# Side-chain recognition between a nanobody and a lactococcin 972 family bacteriocin

The target was a lactococcin 972 family bacteriocin from Streptomyces.

Target sequence: MRNGVKAALATGAIIMAAATPALADTVSVGGGTWSHDMGANTLWSNYKHPYVQHSSSVHGKYWSFSGCTAKGQWSLASADKDHILPNENKAYWSKDC

Starting nanobody, numbered sequentially rather than by an antibody scheme: QVQLQESGGGLVQAGGSLRLSCAASGGTGSFSVMGWFRQAPGKEREFVAASSRSGGSTYYADSVRGRFTISRDNAKNTVYLEMNSLKPEDTAVYYCAAVYHSSENVGRVTEWPFWGQGTQVTVSS

Computed backbone of the complex, before any changes:
Amino acid sequence: MRNGVKAALATGAIIMAAATPALADTVSVGGGTWSHDMGANTLWSNYKHPYVQHSSSVHGKYWSFSGCTAKGQWSLASADKDHILPNENKAYWSKDC
Amino acid sequence: QVQLQESGGGLVQAGGSLRLSCAASGGTGSFSVMGWFRQAPGKEREFVAASSRSGGSTYYADSVRGRFTISRDNAKNTVYLEMNSLKPEDTAVYYCAAVYHSSENVGRVTEWPFWGQGTQVTVSS
């Protein structure tokens, strides 16, 4: 099972059609939907806003940035966890993109 | 690919002024926070100044407060640093940094995902 996407789907159109149950542990923030968590070795930040361009990011061993994402689409970001500096593992969302 | 490019560095006498610019390219939208760090030879990179997108929140290191002014031109995706009353201890490579999300601690290097290549500022006695 892959970490990093709670609403995970298989690749491409098959991901859309073959998604595991469309459940996500998500919160509403900034007018959008944000799913973020950590697994054993990875962390992720997924954000979707229905009306504006947006993005997501994580900082683990390195930064990962989703890119600027069109309204209605998921921004996806994931990275390897930093086990040496665990307080530096953080997830973010933004509408400033 | 997001790129930050600094300019405006150079050699200036103590008491002089310089204006640094940092233009962002390769992305869309506008960064939530842009700022400046500096690194003198043999020292850690240290915070200088930062500005929110609107300019409503500005932050300065104590060593530069009152002498340096940060500003932004969001239409150009550019941040500026006006440096006045320069001292020899201001000599360093100055780095532009940026982030799309709000930062909890702008003074921490690890809070910034995007960096420029740096521009040298040298203040002679």

All structures and binding outcomes described here were computed, and none was measured.

## Trial 1: T110Q and F114V

The pair T110Q and F114V, in the binder's CDR3, was predicted to bind worse than the starting design, which remained the parent. Thr110 had made a backbone hydrogen bond to target His59 and another hydrogen bond to target Glu88, while Phe114 had rested against target Phe65. The variant could not be placed reliably, so loss of aromatic packing was only a possible cause.

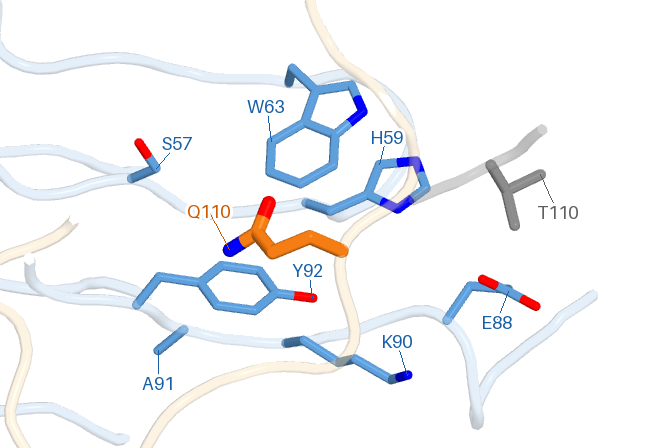
T110Q is overlaid on the parent's pose near target His59 and Glu88, with the old side chain gray, the new one orange and target residues blue. Each close-up shows one of several predicted models, with close polar atoms joined by dashes; the text goes by what most predictions agree on, which may be fewer bonds.

## Trial 2: S30T and Y100L

With S30T in CDR1 and Y100L in CDR3, predicted affinity was lower. Binder Ser30 had only grazed target Asp96, whereas Tyr100 had packed against target Phe65 and Cys97 and made a backbone hydrogen bond to Ser94. The tyrosine seemed to have more to lose, but no dependable complex emerged to confirm this.

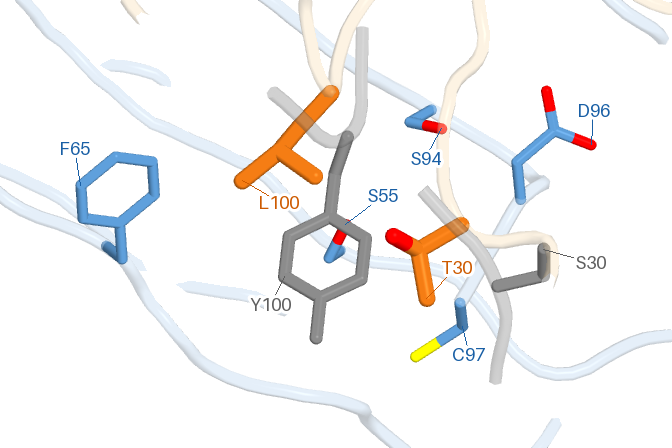
Y100L and S30T are shown with target Phe65, Ser94, Asp96 and Cys97.

## Trial 3: S30G and F114V

Combining S30G with F114V was computed to be unfavorable. The binding geometry became uncertain, leaving the fate of the contacts with target Asp96 and Phe65 unknown. Two setbacks now shared F114V, suggesting that valine was too short to replace the ring, although it was never tested alone.

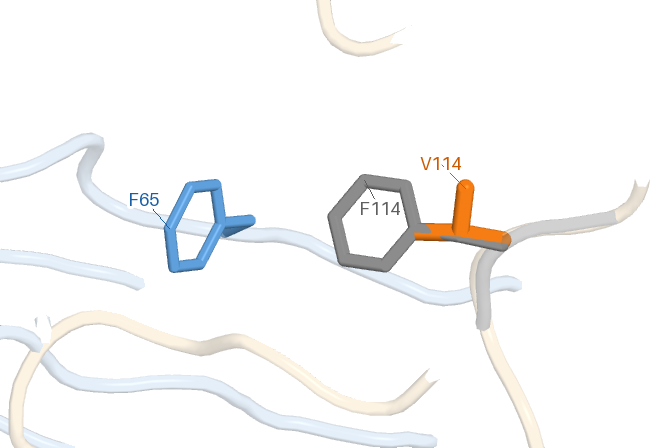
F114V is overlaid on the parent's pose beside target Phe65.

## Trial 4: H101I and P113F

The CDR3 variant carrying H101I and P113F ranked lower than the parent. Binder His101 had lain against target Trp63 and Tyr92, and Pro113 against the same tryptophan. Replacing a flat ring with a branched chain, or a compact proline with a bulky ring, may have spoiled this fit, but the variant gave no trustworthy structure.

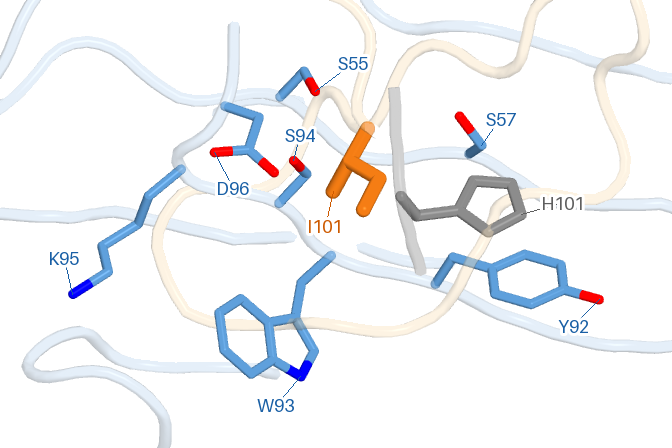
H101I is overlaid on the parent's pose near target Tyr92, Trp93 and Ser94.

## Trial 5: S30D and T110S

Together, S30D and T110S were expected to reduce affinity. Aspartate at binder position 30 may have been repelled by target Asp96, while serine at 110 removed a methyl group near target His59 and Glu88. Without a credible model of the complex, neither explanation could be checked.

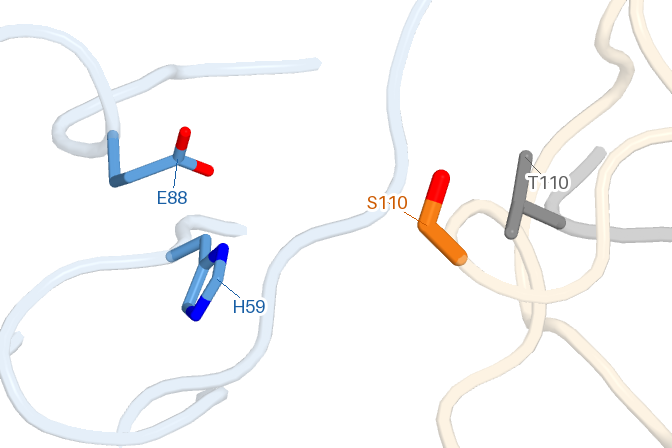
T110S is shown with target His59 and Glu88.

## Trial 6: G29Y and E111D

Predicted affinity was far higher with G29Y in CDR1 and E111D in CDR3, and this variant became the parent. Binder Gly29 had only brushed target Gln53, Asp96 and Cys97, whereas Tyr29 packed against target Ser55, Gly67 and Cys68. Asp111 kept the glutamate's salt bridge to target Lys90 and added packing and a hydrogen bond with target Tyr92. The new ring probably buried more surface, and the shorter acid may have fitted better, but their contributions were not separated.

Neighboring contacts also shifted. Binder Arg108 exchanged its salt bridge with target Glu88 for a hydrogen bond to the backbone of target Asn87, and Thr110 went from hydrogen bonding with Glu88 to packing against it. Binder Pro113 gained contact with target Phe65, while Tyr100 lost contact with target Cys97.

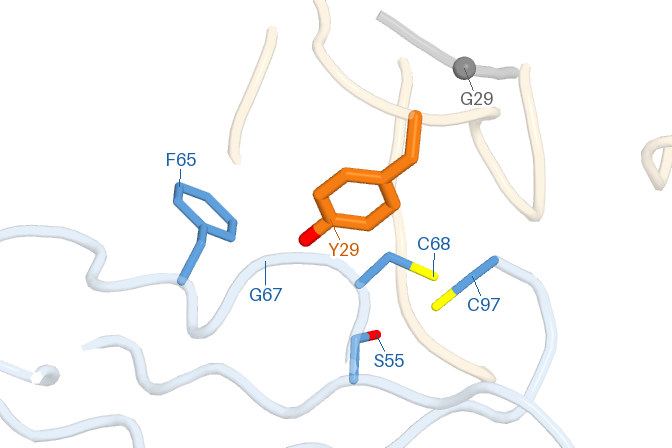
G29Y is shown near target Ser55, Gly67 and Cys68, with the old binder laid onto the new pose.

## Trial 7: S30T and R53W

A variant with S30T and the CDR2 substitution R53W was predicted to bind better, and both were carried forward. Thr30 packed against target Asp96 and Cys97, where serine had made only glancing contact with Asp96. Trp53 found no stable partner in this model, giving up the arginine's salt bridge, packing and hydrogen bond with target Asp96. The threonine's extra methyl group may have compensated, though the gain could not be assigned to either substitution.

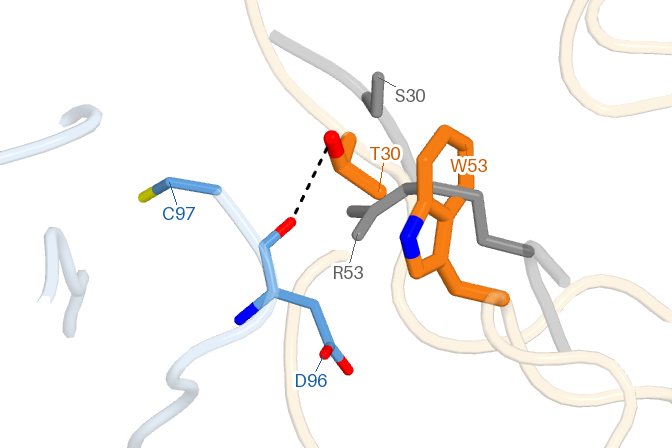
S30T and R53W are shown with target Asp96 and Cys97.

## Trial 8: V99A

On its own, V99A was computed to be favorable and joined the parent. Neither valine nor alanine at this CDR3 position made lasting contact with the target, but binder Asp111 gained packing against target Lys90. The benefit was presumably indirect, perhaps because a smaller side chain let the loop settle differently.

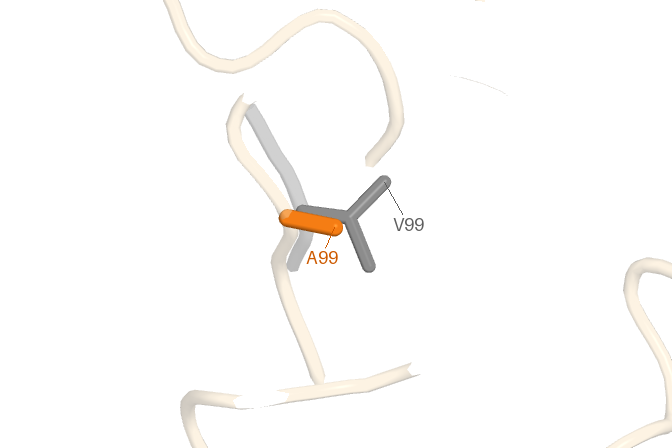
V99A is shown with no target residue close enough to be drawn.

## Trial 9: Y29Q

Y29Q left predicted affinity essentially unchanged, and the parent kept its tyrosine. Gln29 still packed against target Gly67 and Cys68, and it replaced packing on target Ser55 with a hydrogen bond. An aromatic ring therefore appeared unnecessary if another side chain could reach the same patch.

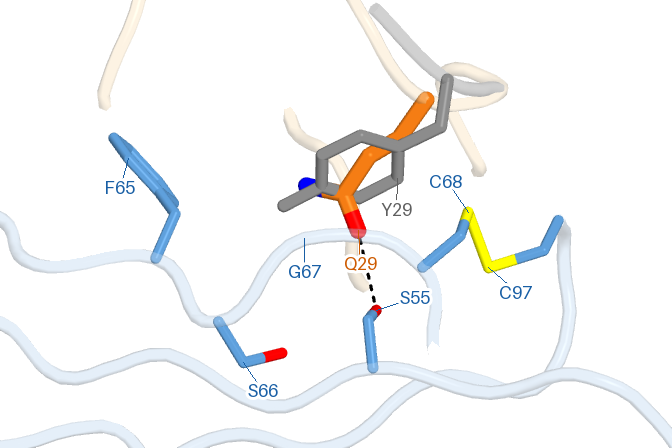
Y29Q is shown with target Ser55, Gly67 and Cys68.

## Trial 10: S32K and Y100S

S32K in CDR1, paired with Y100S, ranked far lower. Binder Ser32 had packed against and hydrogen bonded to target Asp96; lysine, despite its complementary charge, bonded instead to target Ser94 and the backbone of Lys95. Ser100 retained the backbone hydrogen bond to target Ser94 but lost the packing on Phe65. Binder Tyr29 also lost its packing on target Ser55 and Cys68, as did Thr30 on target Asp96, suggesting a wider disturbance of CDR1.

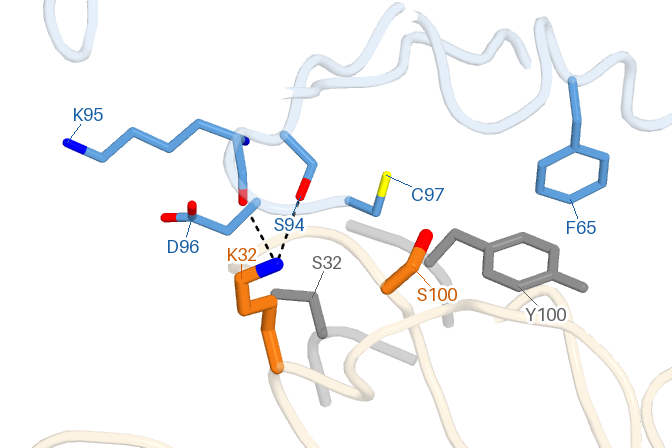
S32K and Y100S are shown with target Phe65, Ser94, Lys95 and Asp96.

## Trial 11: T30N and H101F

The combination of T30N and H101F was predicted to bind far worse. Asn30 preserved packing and hydrogen bonding with target Cys97 but no longer lay against Asp96. Phe101 held on to target Tyr92 but lost Trp63, and binder Asp111 stopped packing against target Lys90. Each substituted position thus gave up one of two partners, and either could have been responsible.

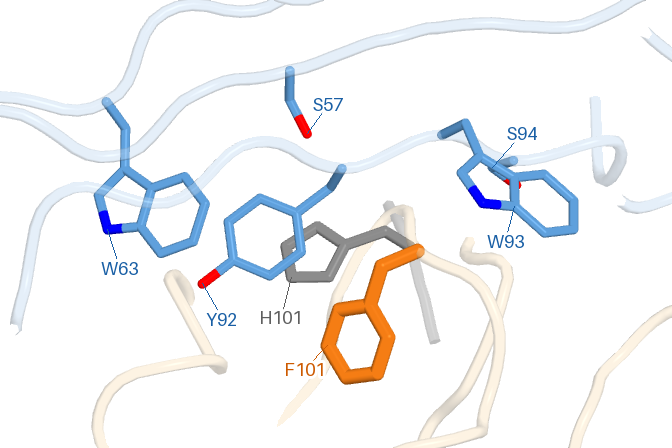
H101F is shown with target Trp63 and Tyr92.

## Trial 12: S102G and T110L

Predicted affinity was much lower with the CDR3 substitutions S102G and T110L. Gly102, like the serine, only skimmed target Tyr92, and Leu110 kept the backbone hydrogen bond to target His59 and the packing on Glu88. Only the packing of binder Asp111 on target Lys90 disappeared, so the contacts did not explain so large a change.

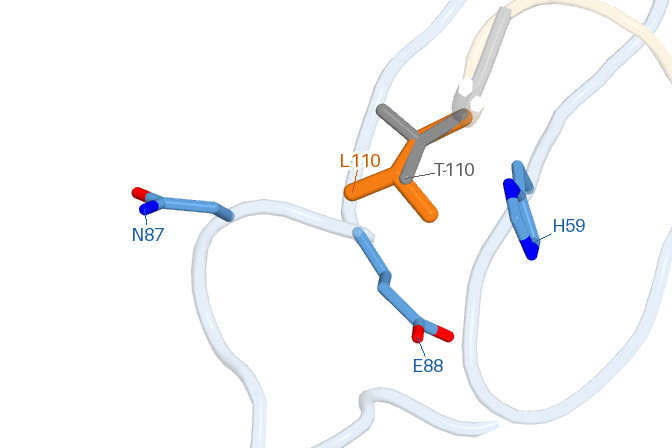
T110L is shown with target His59, Asn87 and Glu88.

## Trial 13: T110Q

T110Q alone ranked about level with the parent and was not adopted. Glutamine reproduced the threonine's contacts with target His59 and Glu88, consistent with a backbone hydrogen bond depending little on the side chain. Binder Asp111 again lost its packing on target Lys90, making that loss an unlikely sole cause of the results in trials 11 and 12.

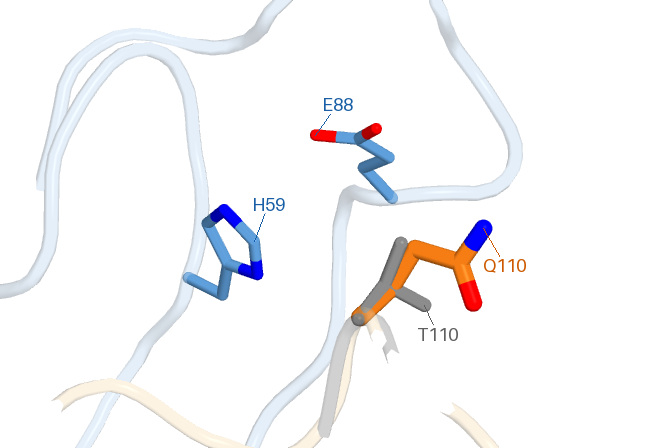
T110Q is shown with target His59 and Glu88.

## Trial 14: D111Y and F114L

Introducing D111Y with F114L was computed to be strongly unfavorable. No reliable binding mode was found. Tyrosine lacked the charge for the salt bridge that binder Asp111 had made with target Lys90, and leucine removed the ring that had met target Phe65, so both were plausible causes.

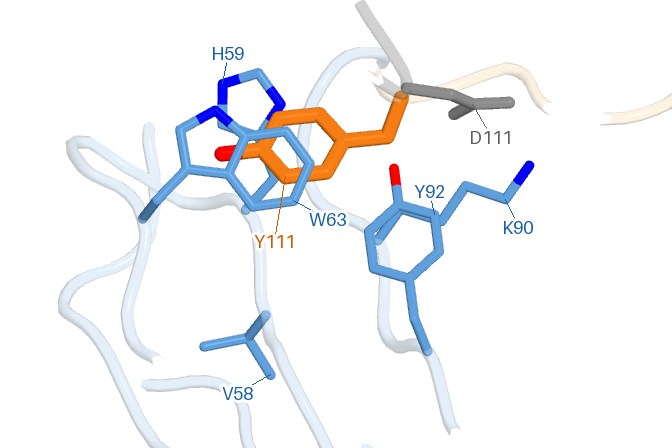
D111Y is overlaid on the parent's pose near target Lys90 and Tyr92.

## Trial 15: H101N and R108P

H101N together with R108P was expected to reduce affinity sharply. The variant's position on the target was unresolved. Asparagine offered less surface than histidine for target Trp63 and Tyr92. Proline removed a positive charge close to target Lys90, but it could not donate the arginine's hydrogen bond to target Asn87 and may have distorted CDR3.

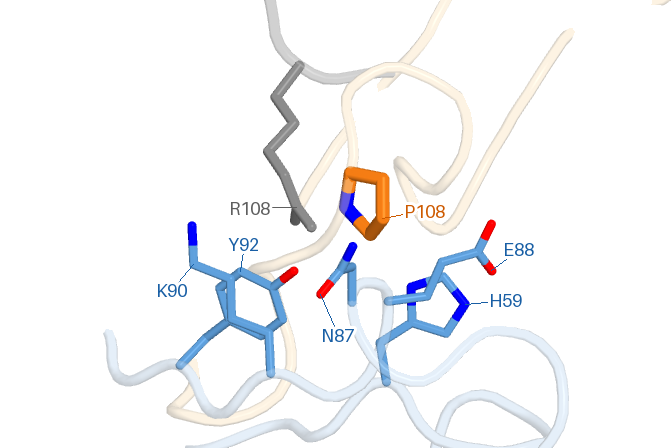
R108P is overlaid on the parent's pose near target Asn87, Glu88 and Lys90.

## Trial 16: Y100A and D111S

The variant with Y100A and D111S ranked far lower. It lacked both the ring that had contacted target Phe65 and the carboxylate that had engaged target Lys90 and Tyr92. Two anchors were probably weakened at once, although the model was too uncertain to show new contacts.

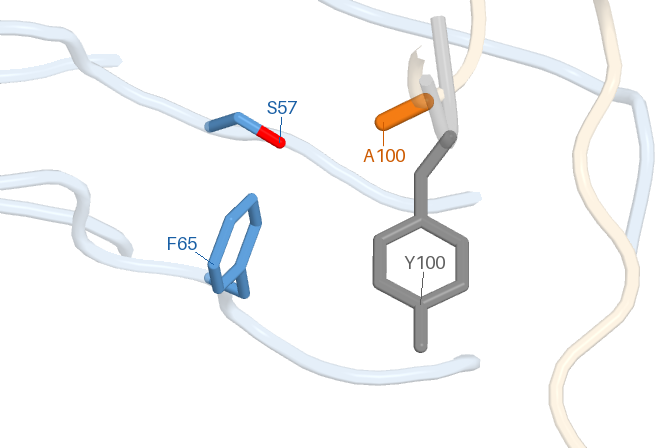
Y100A is overlaid on the parent's pose near target Ser57 and Phe65.

## Trial 17: D111Y and P113F

With D111Y and P113F, the nanobody was predicted to bind much worse. Binder Asp111 had fitted against target Lys90 and Tyr92, and Pro113 against target Trp63 and Phe65. Two large rings may have crowded this surface, besides removing the salt bridge, but no convincing complex was obtained.

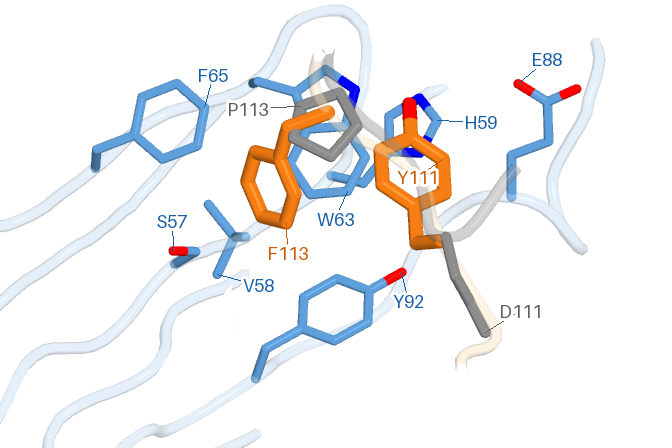
D111Y and P113F are overlaid on the parent's pose near target Trp63, Phe65 and Tyr92.

## The final design and what the predictions favored

The best design came from trial 8 and carried G29Y, S30T, R53W, V99A and E111D. It ranked far higher than the starting nanobody, and its interface was modelled with confidence.

Final sequence: QVQLQESGGGLVQAGGSLRLSCAASGGTYTFSVMGWFRQAPGKEREFVAASSWSGGSTYYADSVRGRFTISRDNAKNTVYLEMNSLKPEDTAVYYCAAAYHSSENVGRVTDWPFWGQGTQVTVSS

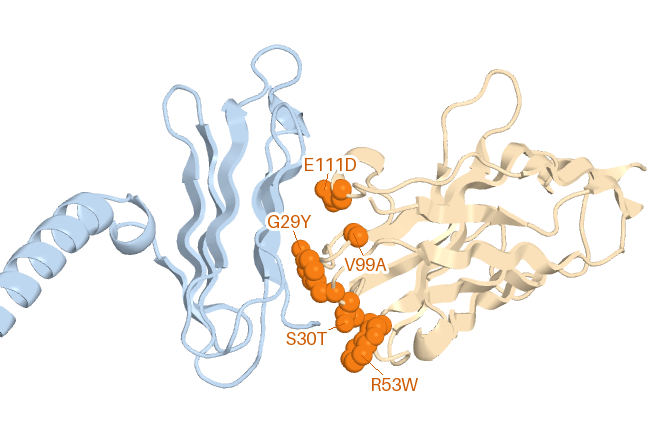
The whole final complex is shown with the target pale blue, the binder pale orange and the side chains that differ from the start as orange spheres.

The predictions favored a CDR3 that met the target's aromatic strand residues with rings of its own: binder Tyr100 and Phe114 against target Phe65, His101 against target Trp63 and Tyr92, and the compact Pro113 against target Trp63 and Phe65. Alongside these, a short acid at binder position 111 engaged target Lys90 and Tyr92. Alanine was preferred to valine at binder position 99, while position 110, with its backbone bond to target His59, accepted threonine or glutamine.

In CDR1, the favored pattern was tyrosine or glutamine at 29, reaching target Ser55, Gly67 and Cys68, with small hydroxyl-bearing residues at 30 and 32 beside the target's C-terminal end. A salt bridge from binder position 53 appeared dispensable, and in the final model Trp53 simply packed against target Asp96.

The predictions disfavored variants that removed the binder's rings at 100 or 114, replaced His101, neutralized Asp111 or enlarged Pro113, as well as those carrying S32K, R108P, or S102G with T110L. All of these were tested in pairs, so the warnings applied more firmly to the combinations than to any single substitution.